# Side-chain substitutions in a nanobody directed at a transcriptional regulator

The site on this transcriptional regulator posed a mixed chemical problem: nonpolar side chains from a strand and a helix lay among both acidic and basic residues. A binder had to cover the greasy surface while accommodating charges of either sign. All structures and binding outcomes described here were computed, and none came from an assay.

Target sequence: MKVKMYGSTDSVSSAKAQRWLDNHQLIYQFVDLDKKQLTREEVAELCHLENVYVERLFIVWSTAFKKIQSDFSSNGEEQLLLLCKKHHHLLRRPLIIIDDVLFVGYNERLLEELILQD

Starting nanobody (VHH): EVQLVESGGGLVQPGGSLRLSCAASGFEDPLILMSWVRQAPGKGLEWVATIGYRGRKKDYVDSVKGRFTISRDNAKKSLYLQMNSLRAEDTAVYYCAKGGRRRGSYDFDYRGQGTLVTVSS

Structure prediction before any mutation:
Amino acid sequence: MKVKMYGSTDSVSSAKAQRWLDNHQLIYQFVDLDKKQLTREEVAELCHLENVYVERLFIVWSTAFKKIQSDFSSNGEEQLLLLCKKHHHLLRRPLIIIDDVLFVGYNERLLEELILQD
Amino acid sequence: EVQLVESGGGLVQPGGSLRLSCAASGFEDPLILMSWVRQAPGKGLEWVATIGYRGRKKDYVDSVKGRFTISRDNAKKSLYLQMNSLRAEDTAVYYCAKGGRRRGSYDFDYRGQGTLVTVSS
């Protein structure tokens, strides 16, 4: 089981997700969304997951997001790549990837379903 | 908006076959456990089958084992139930549901409007 988590160290939801992973003895990579830039590999990872689009990945209701809004399309890969590259601070947190399945935010019930399927 | 839409029901004779489909749309979260449940006329809900996200783990109620096959296509966000060797007791409205069987209960978030299967001479 491969686990990667994009989050922040001072986020309550990120802390809950980390505790859940630790309690289930899952080893994970952590990517700090408060760093200056995501790597090219990190941007590609987020943008090529199944069922990803701007409203799913970003805090689109925030004033900060609305200030940078232009003619974005919810289905536009190029605009999603630009947002991840230039505005990763506006990503929802945490973003948890388990075997290429994306979980947005901390949802304990949904994570437990994944464990129960085996 | 979140939807589960069932199709493929109909009238069949005993021993016949039907294939039910369920189309999921509007779900942000992954559909990890998906189930079929049914309700016979005048009866409560009965769990029929559950399938995991990878499609490997499949569980069935004893009365349909060997006759029904649950499957899914994650690219199409679709769930299926192949029903073979149908019996009169299989007559019910069949629902697609998000969630799985739990001890002593069902843990469903959503279900569709259902599709009617009638097994009769």

Residues were numbered sequentially along each chain, not by an antibody scheme. Initially, the binder's CDR1 loop lay against target Val101, Leu110 and Leu114, CDR2 reached target Asp99 and Gln117, and CDR3 met target Arg109. Each design was made from the best one so far, called the parent.

## 1. E28Y

Scoring E28Y suggested poorer binding than the parent's. In CDR1, Glu28 had formed a salt bridge with target Arg92 and backbone hydrogen bonds with target Asn51 and Arg56. Tyrosine retained only the Arg56 contacts, so losing the charge pair plausibly contributed.

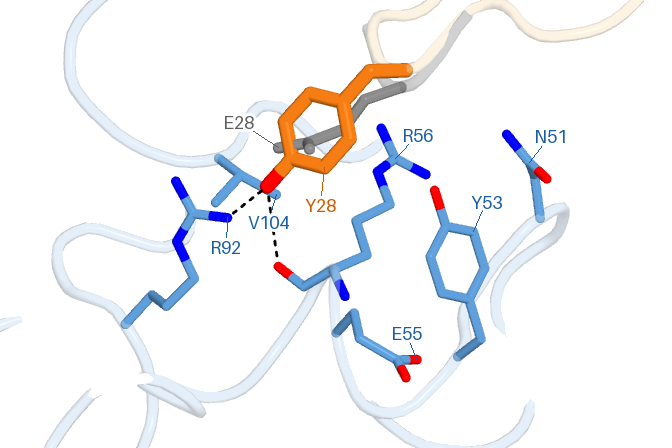
E28Y near target Asn51, Arg56 and Arg92, with the old side chain gray, the new one orange and target residues blue. Only one of the repeated predictions is pictured each time, with dashes for its possible hydrogen bonds; the discussion ignores those that don't recur across predictions.

## 2. E28D/K98W

In the E28D/K98W variant, predicted binding was weaker than in the parent. The model could not place it reliably. Aspartate kept the charge of binder Glu28 but may have fallen short of target Arg92, while tryptophan added bulk where CDR3 Lys98 had grazed target Leu110.

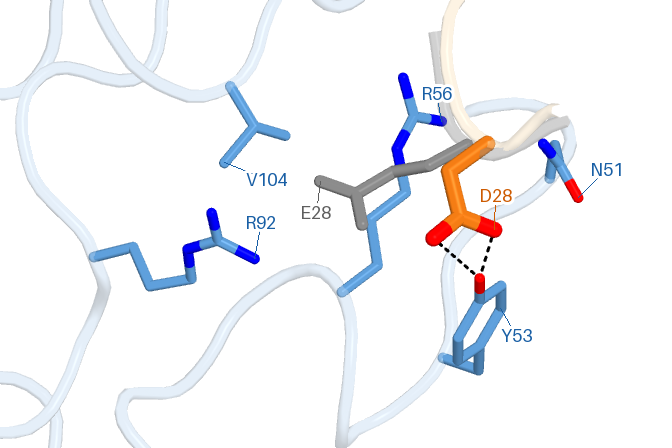
E28D is shown with target Asn51, Arg56 and Arg92.

## 3. I32L/K57R

Relative to the parent, I32L/K57R was predicted to bind far worse. CDR1 Ile32 had rested on target Leu110, Glu113 and Leu114, and CDR2 Lys57 on target Gln117. Both substitutions preserved chemical class while altering shape, but the variant's position was too uncertain to reveal a cause.

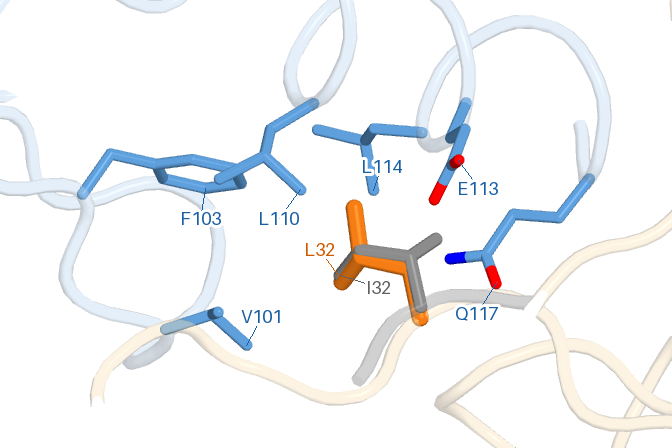
I32L is shown with target Leu110, Glu113 and Leu114.

## 4. G52S/R101Y

Modelling G52S/R101Y suggested better binding, and it became the parent. CDR2 Gly52 had only brushed target Gln117, whereas serine, with its small hydroxyl side chain, packed against and hydrogen-bonded to target Asp118. Binder Tyr53 and Arg54 gained backbone hydrogen bonds to Asp118, although Tyr53 lost its bond to Gln117 and binder Ile32 left target Leu110.

In CDR3, Arg101 had lacked a steady partner, and tyrosine scarcely reached target Gln117. The contacts pointed toward serine, but neither substitution was tested alone.

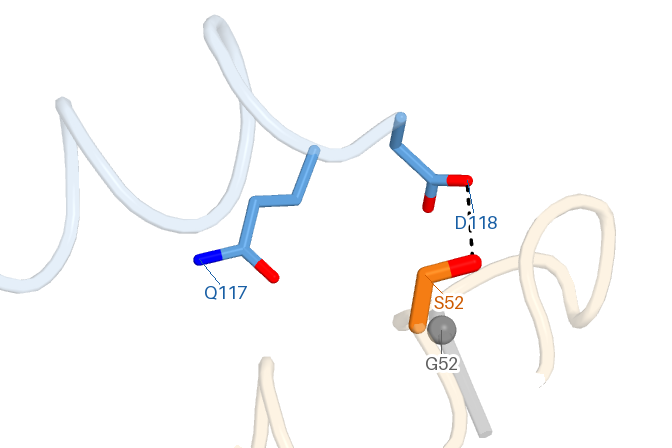
G52S is shown with target Gln117 and Asp118.

## 5. S52D/D107E

With S52D/D107E, computed binding was far weaker than in the parent. No dependable structure emerged. Replacing binder Ser52 with aspartate probably set a negative charge against its former partner, target Asp118. Glutamate also lengthened CDR3 Asp107, which had engaged target Arg109 through a salt bridge, packing and a backbone hydrogen bond.

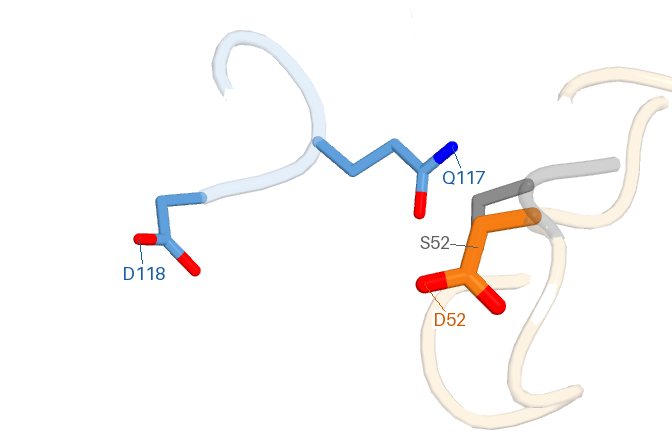
S52D is shown beside target Gln117 and Asp118.

## 6. P30F/Y53F

Compared with the parent, P30F/Y53F was expected to bind much worse. CDR1 Pro30 had lain against target Val101 and Phe103, while CDR2 Tyr53 had contacted target Val101 and Asp118. The new arrangement was unresolved. Exchanging a compact, rigid proline for a large ring could have disturbed the loop, and removing the tyrosine hydroxyl may also have mattered.

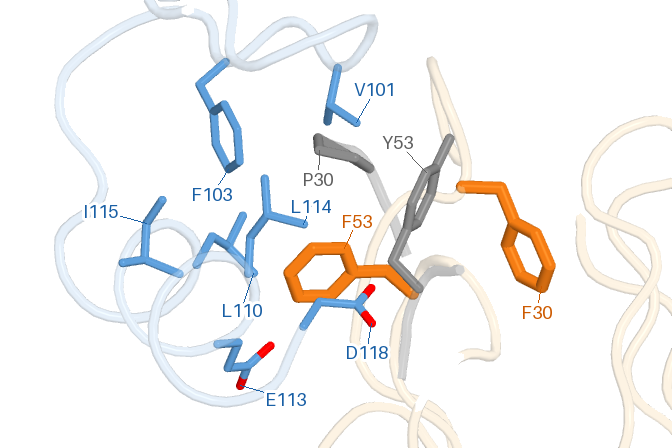
P30F/Y53F is laid onto the parent's pose, near target Val101, Phe103 and Asp118.

## 7. D29E/P30F

Scoring D29E/P30F suggested far poorer binding. CDR1 Asp29 had packed against target Leu110, beside the strand contacts of binder Pro30, and the variant could not be positioned with confidence. This second large loss involving Phe30 was consistent with limited room, although the longer Glu29 was an equally possible cause.

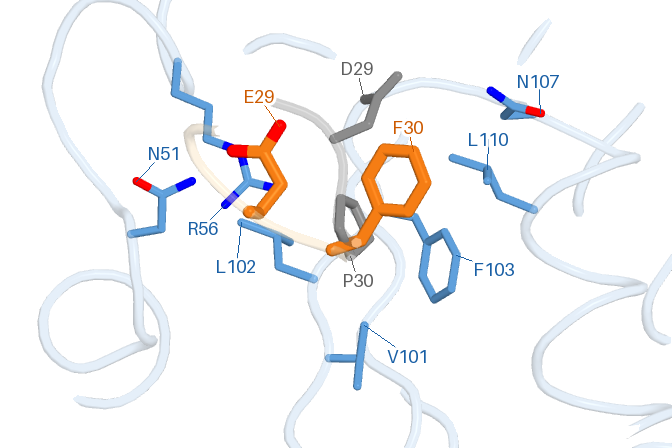
D29E/P30F is overlaid on the parent's pose, with target Val101, Phe103 and Leu110.

## 8. D109E

In the D109E variant, predicted binding was stronger than in the parent, and the substitution was carried forward. CDR3 Asp109 had formed a salt bridge with target Arg109. Glutamate kept it and added packing against that arginine, presumably through its extra methylene. Binder Ile32 also gained target Phe103, while binder Leu33 lost target Gln117. The gains apparently outweighed the new glutamate's proximity to the like charge of target Glu113.

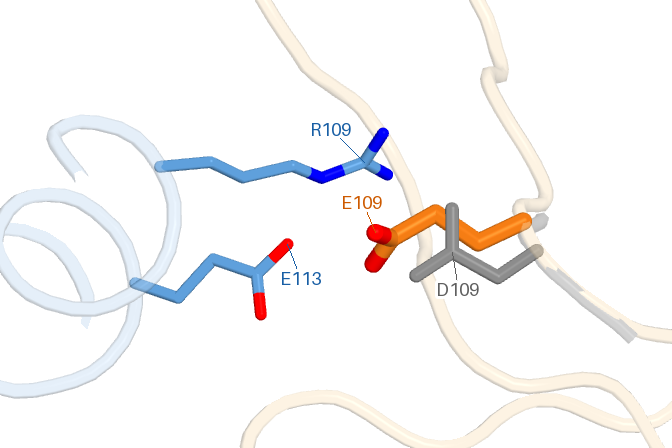
D109E is shown with target Arg109 and Glu113.

## 9. D29E/R102K

Relative to the parent, D29E/R102K was predicted to bind far worse. Binder Asp29 had touched target Leu110, and CDR3 Arg102 had paired with target Glu112 while lying against the similarly charged target Arg109. Both substitutions conserved charge, which hinted that length or shape mattered, but no trustworthy geometry was available.

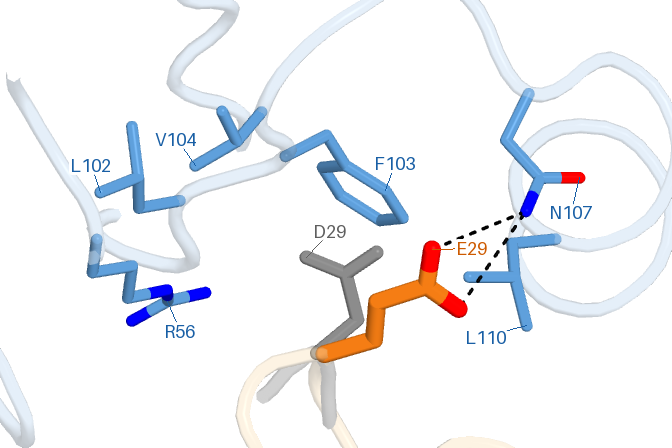
D29E is shown near target Phe103, Val104 and Leu110.

## 10. I32L

Modelling I32L alone suggested much poorer binding. Leucine preserved the packing of binder Ile32 against target Phe103, Glu113 and Leu114, and even added Leu110, so the contacts did not explain the loss. Isoleucine's branching next to the backbone may have suited the loop better, which would also fit design 3.

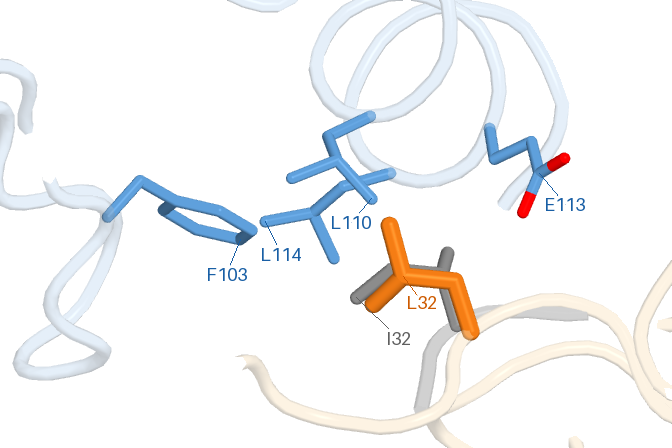
I32L is shown among target Phe103, Leu110, Glu113 and Leu114.

## 11. D29E/E109D

In the D29E/E109D variant, computed binding was far weaker than in the parent. Binder Glu29 touched target Leu110 as aspartate had. Binder Asp109 kept its salt bridge to target Arg109, but it and binder Arg102 stopped packing there. Binder Leu33 regained target Gln117 and lost a backbone hydrogen bond to target Glu113. Undoing design 8 likely explained part of the drop, and Glu29, never tested alone, again accompanied a large loss.

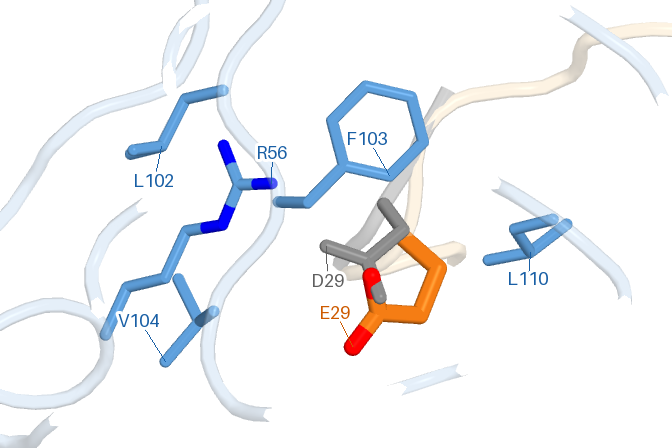
D29E is shown with target Arg56, Phe103 and Leu110.

## 12. Y101S/D107W

Against the parent, Y101S/D107W was expected to bind far worse. Binder Tyr101 had made only glancing contact with target Gln117, whereas binder Asp107 had been closely paired with target Arg109. Replacing that carboxylate with a bulky, neutral indole seemed the likelier cause, although the model settled on no clear placement.

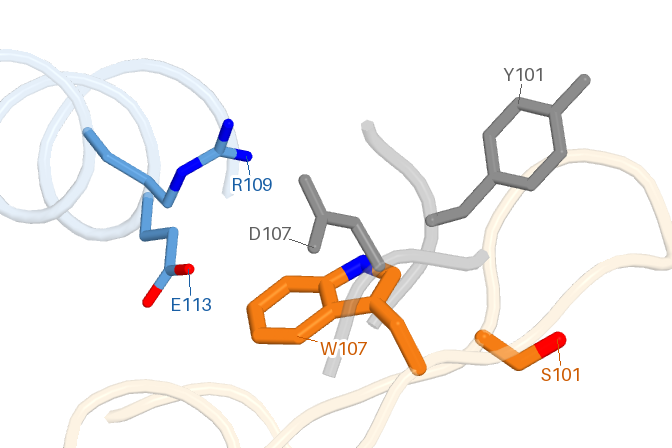
Y101S/D107W is shown with target Arg109 and Glu113.

## 13. R103K/D107S

Scoring R103K/D107S suggested far poorer binding. CDR3 Arg103 had formed salt bridges with target Glu108 and Glu112, but lysine merely skimmed Glu112. Binder Ser107 retained none of aspartate's hold on target Arg109. Either loss could have been costly, and lysine's amine apparently could not span neighbouring acids as the broad guanidinium group had.

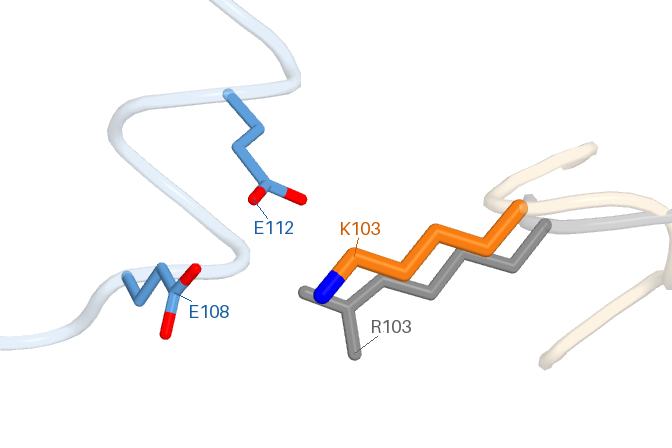
R103K is shown with target Glu108 and Glu112.

## 14. D29N/R102Y

With D29N/R102Y, predicted binding was stronger than in the parent, and both substitutions were kept. Binder Asn29 retained aspartate's contact with target Leu110, added target Phe103 and hydrogen-bonded to the backbone of target Val104. A neutral amide can donate hydrogen bonds and is easier to bury than a carboxylate.

Binder Tyr102 packed against target Arg109 and Glu112, giving up arginine's salt bridge but also its like-charge clash. Binder Glu28 and Pro30 lost packing on target Arg56 and Val101, respectively. Either substitution, or both, could have produced the gain.

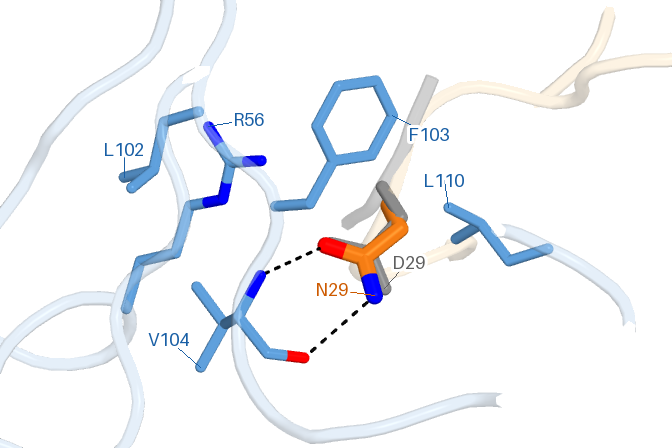
D29N is shown with target Phe103, Val104 and Leu110.

## 15. N29D/S52G

Relative to the parent, N29D/S52G was predicted to bind worse. Binder Asp29 lost target Phe103 and Val104, binder Gly52 lost the hydrogen bond to target Asp118, and binder Tyr53 left target Leu114. Restored CDR1 packing on target Arg56 and Val101 evidently did not compensate. This supported Asn29 and Ser52 as a pair without separating them.

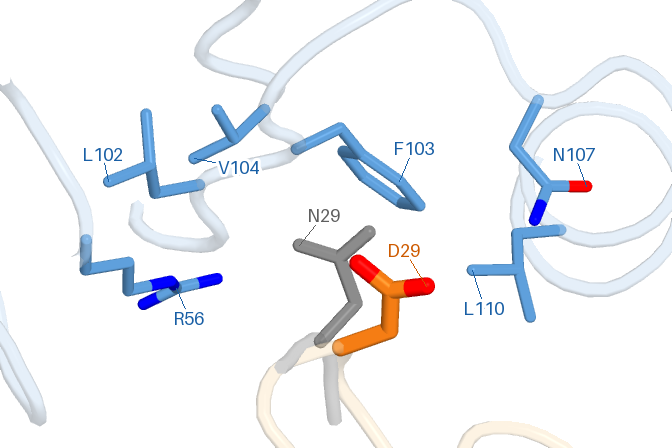
N29D is shown beside target Phe103, Val104 and Leu110.

## 16. P30L/L33K

Modelling P30L/L33K suggested much poorer binding. In CDR1, Pro30 had rested on target Phe103 and Leu33 on target Glu113. Lysine might in principle have paired with that glutamate, but no reliable complex was obtained. Loss of proline's rigidity or of leucine's nonpolar surface may have been responsible.

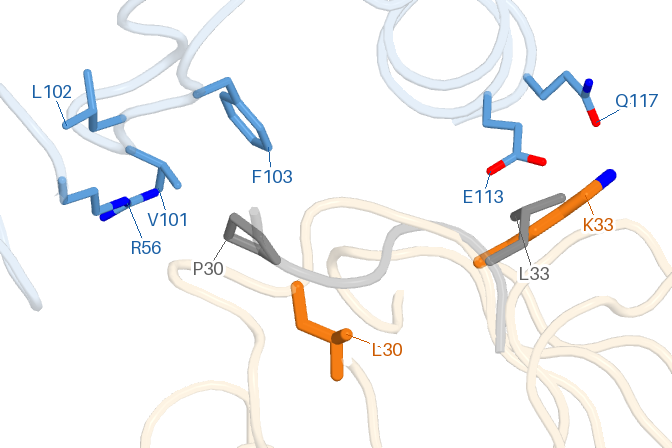
P30L/L33K is shown with target Val101, Phe103 and Glu113.

## 17. L33I/G99K

In the L33I/G99K variant, computed binding was far weaker than in the parent. Binder Ile33 kept leucine's contact with target Glu113, and CDR3 Lys99, like glycine, hardly touched the target. Binder Tyr101 gained target Glu113 and Leu116, but binder Arg103 lost its salt bridges to target Glu108 and Glu112, and binder Ser52 its packing on target Asp118. Adding a side chain in place of glycine may have reshaped CDR3.

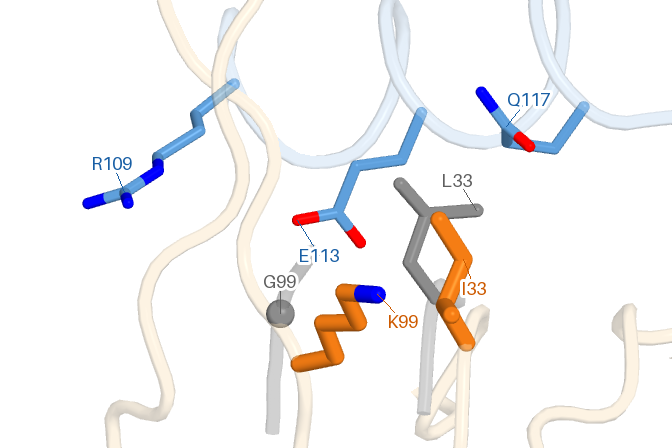
L33I/G99K is shown with target Arg109, Glu113 and Gln117.

## 18. S52R/D107L

Compared with the parent, S52R/D107L was expected to bind far worse. Binder Arg52 lay against target Gln117 instead of Asp118, and binder Tyr53 and Arg54 lost their backbone hydrogen bonds to Asp118. Arginine was perhaps too large despite its complementary charge. Binder Leu107 kept only the backbone hydrogen bond to target Arg109, and a new bond from binder Tyr102 to target Glu112 did not offset the losses.

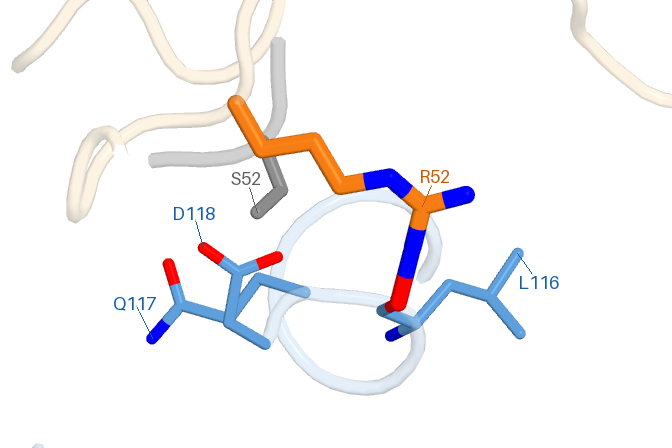
S52R is shown with target Leu116, Gln117 and Asp118.

## The best design and the target's preferences

Design 14, carrying D29N/G52S/R101Y/R102Y/D109E, was the best overall. It was predicted to bind far better than the starting nanobody, with a confidently modelled interface.

Final sequence: EVQLVESGGGLVQPGGSLRLSCAASGFENPLILMSWVRQAPGKGLEWVATISYRGRKKDYVDSVKGRFTISRDNAKKSLYLQMNSLRAEDTAVYYCAKGGYYRGSYDFEYRGQGTLVTVSS

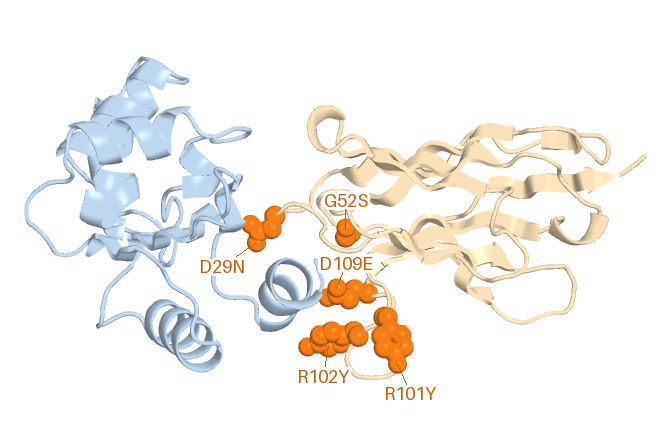
The final complex is shown with the target pale blue, the binder pale orange and the side chains that differ from the start as orange spheres.

In the binder's CDR1, the predictions favored an acidic Glu28 facing target Arg92, a neutral Asn29 bonding to the target strand, and Pro30, Ile32 and Leu33 covering the surface around target Phe103, Leu110, Glu113 and Leu114. In CDR2, they favored a small hydrogen-bonding Ser52 at target Asp118, beside an aromatic Tyr53 and a basic Arg54 that paired with target Asp99 and Asp118. In CDR3, they favored acidic Asp107 and Glu109 at target Arg109, Tyr102 against the helix, and Arg103 spanning target Glu108 and Glu112.

The predictions disfavored designs that replaced binder Pro30, Gly99 or Asp107, placed glutamate at position 29, or put a charge at position 52. Only positions 28, 32 and 109 were tested singly, so the other preferences were less certain. Conservative substitutions were not reliably safe: side-chain length and branching appeared to matter even when charge and polarity were unchanged.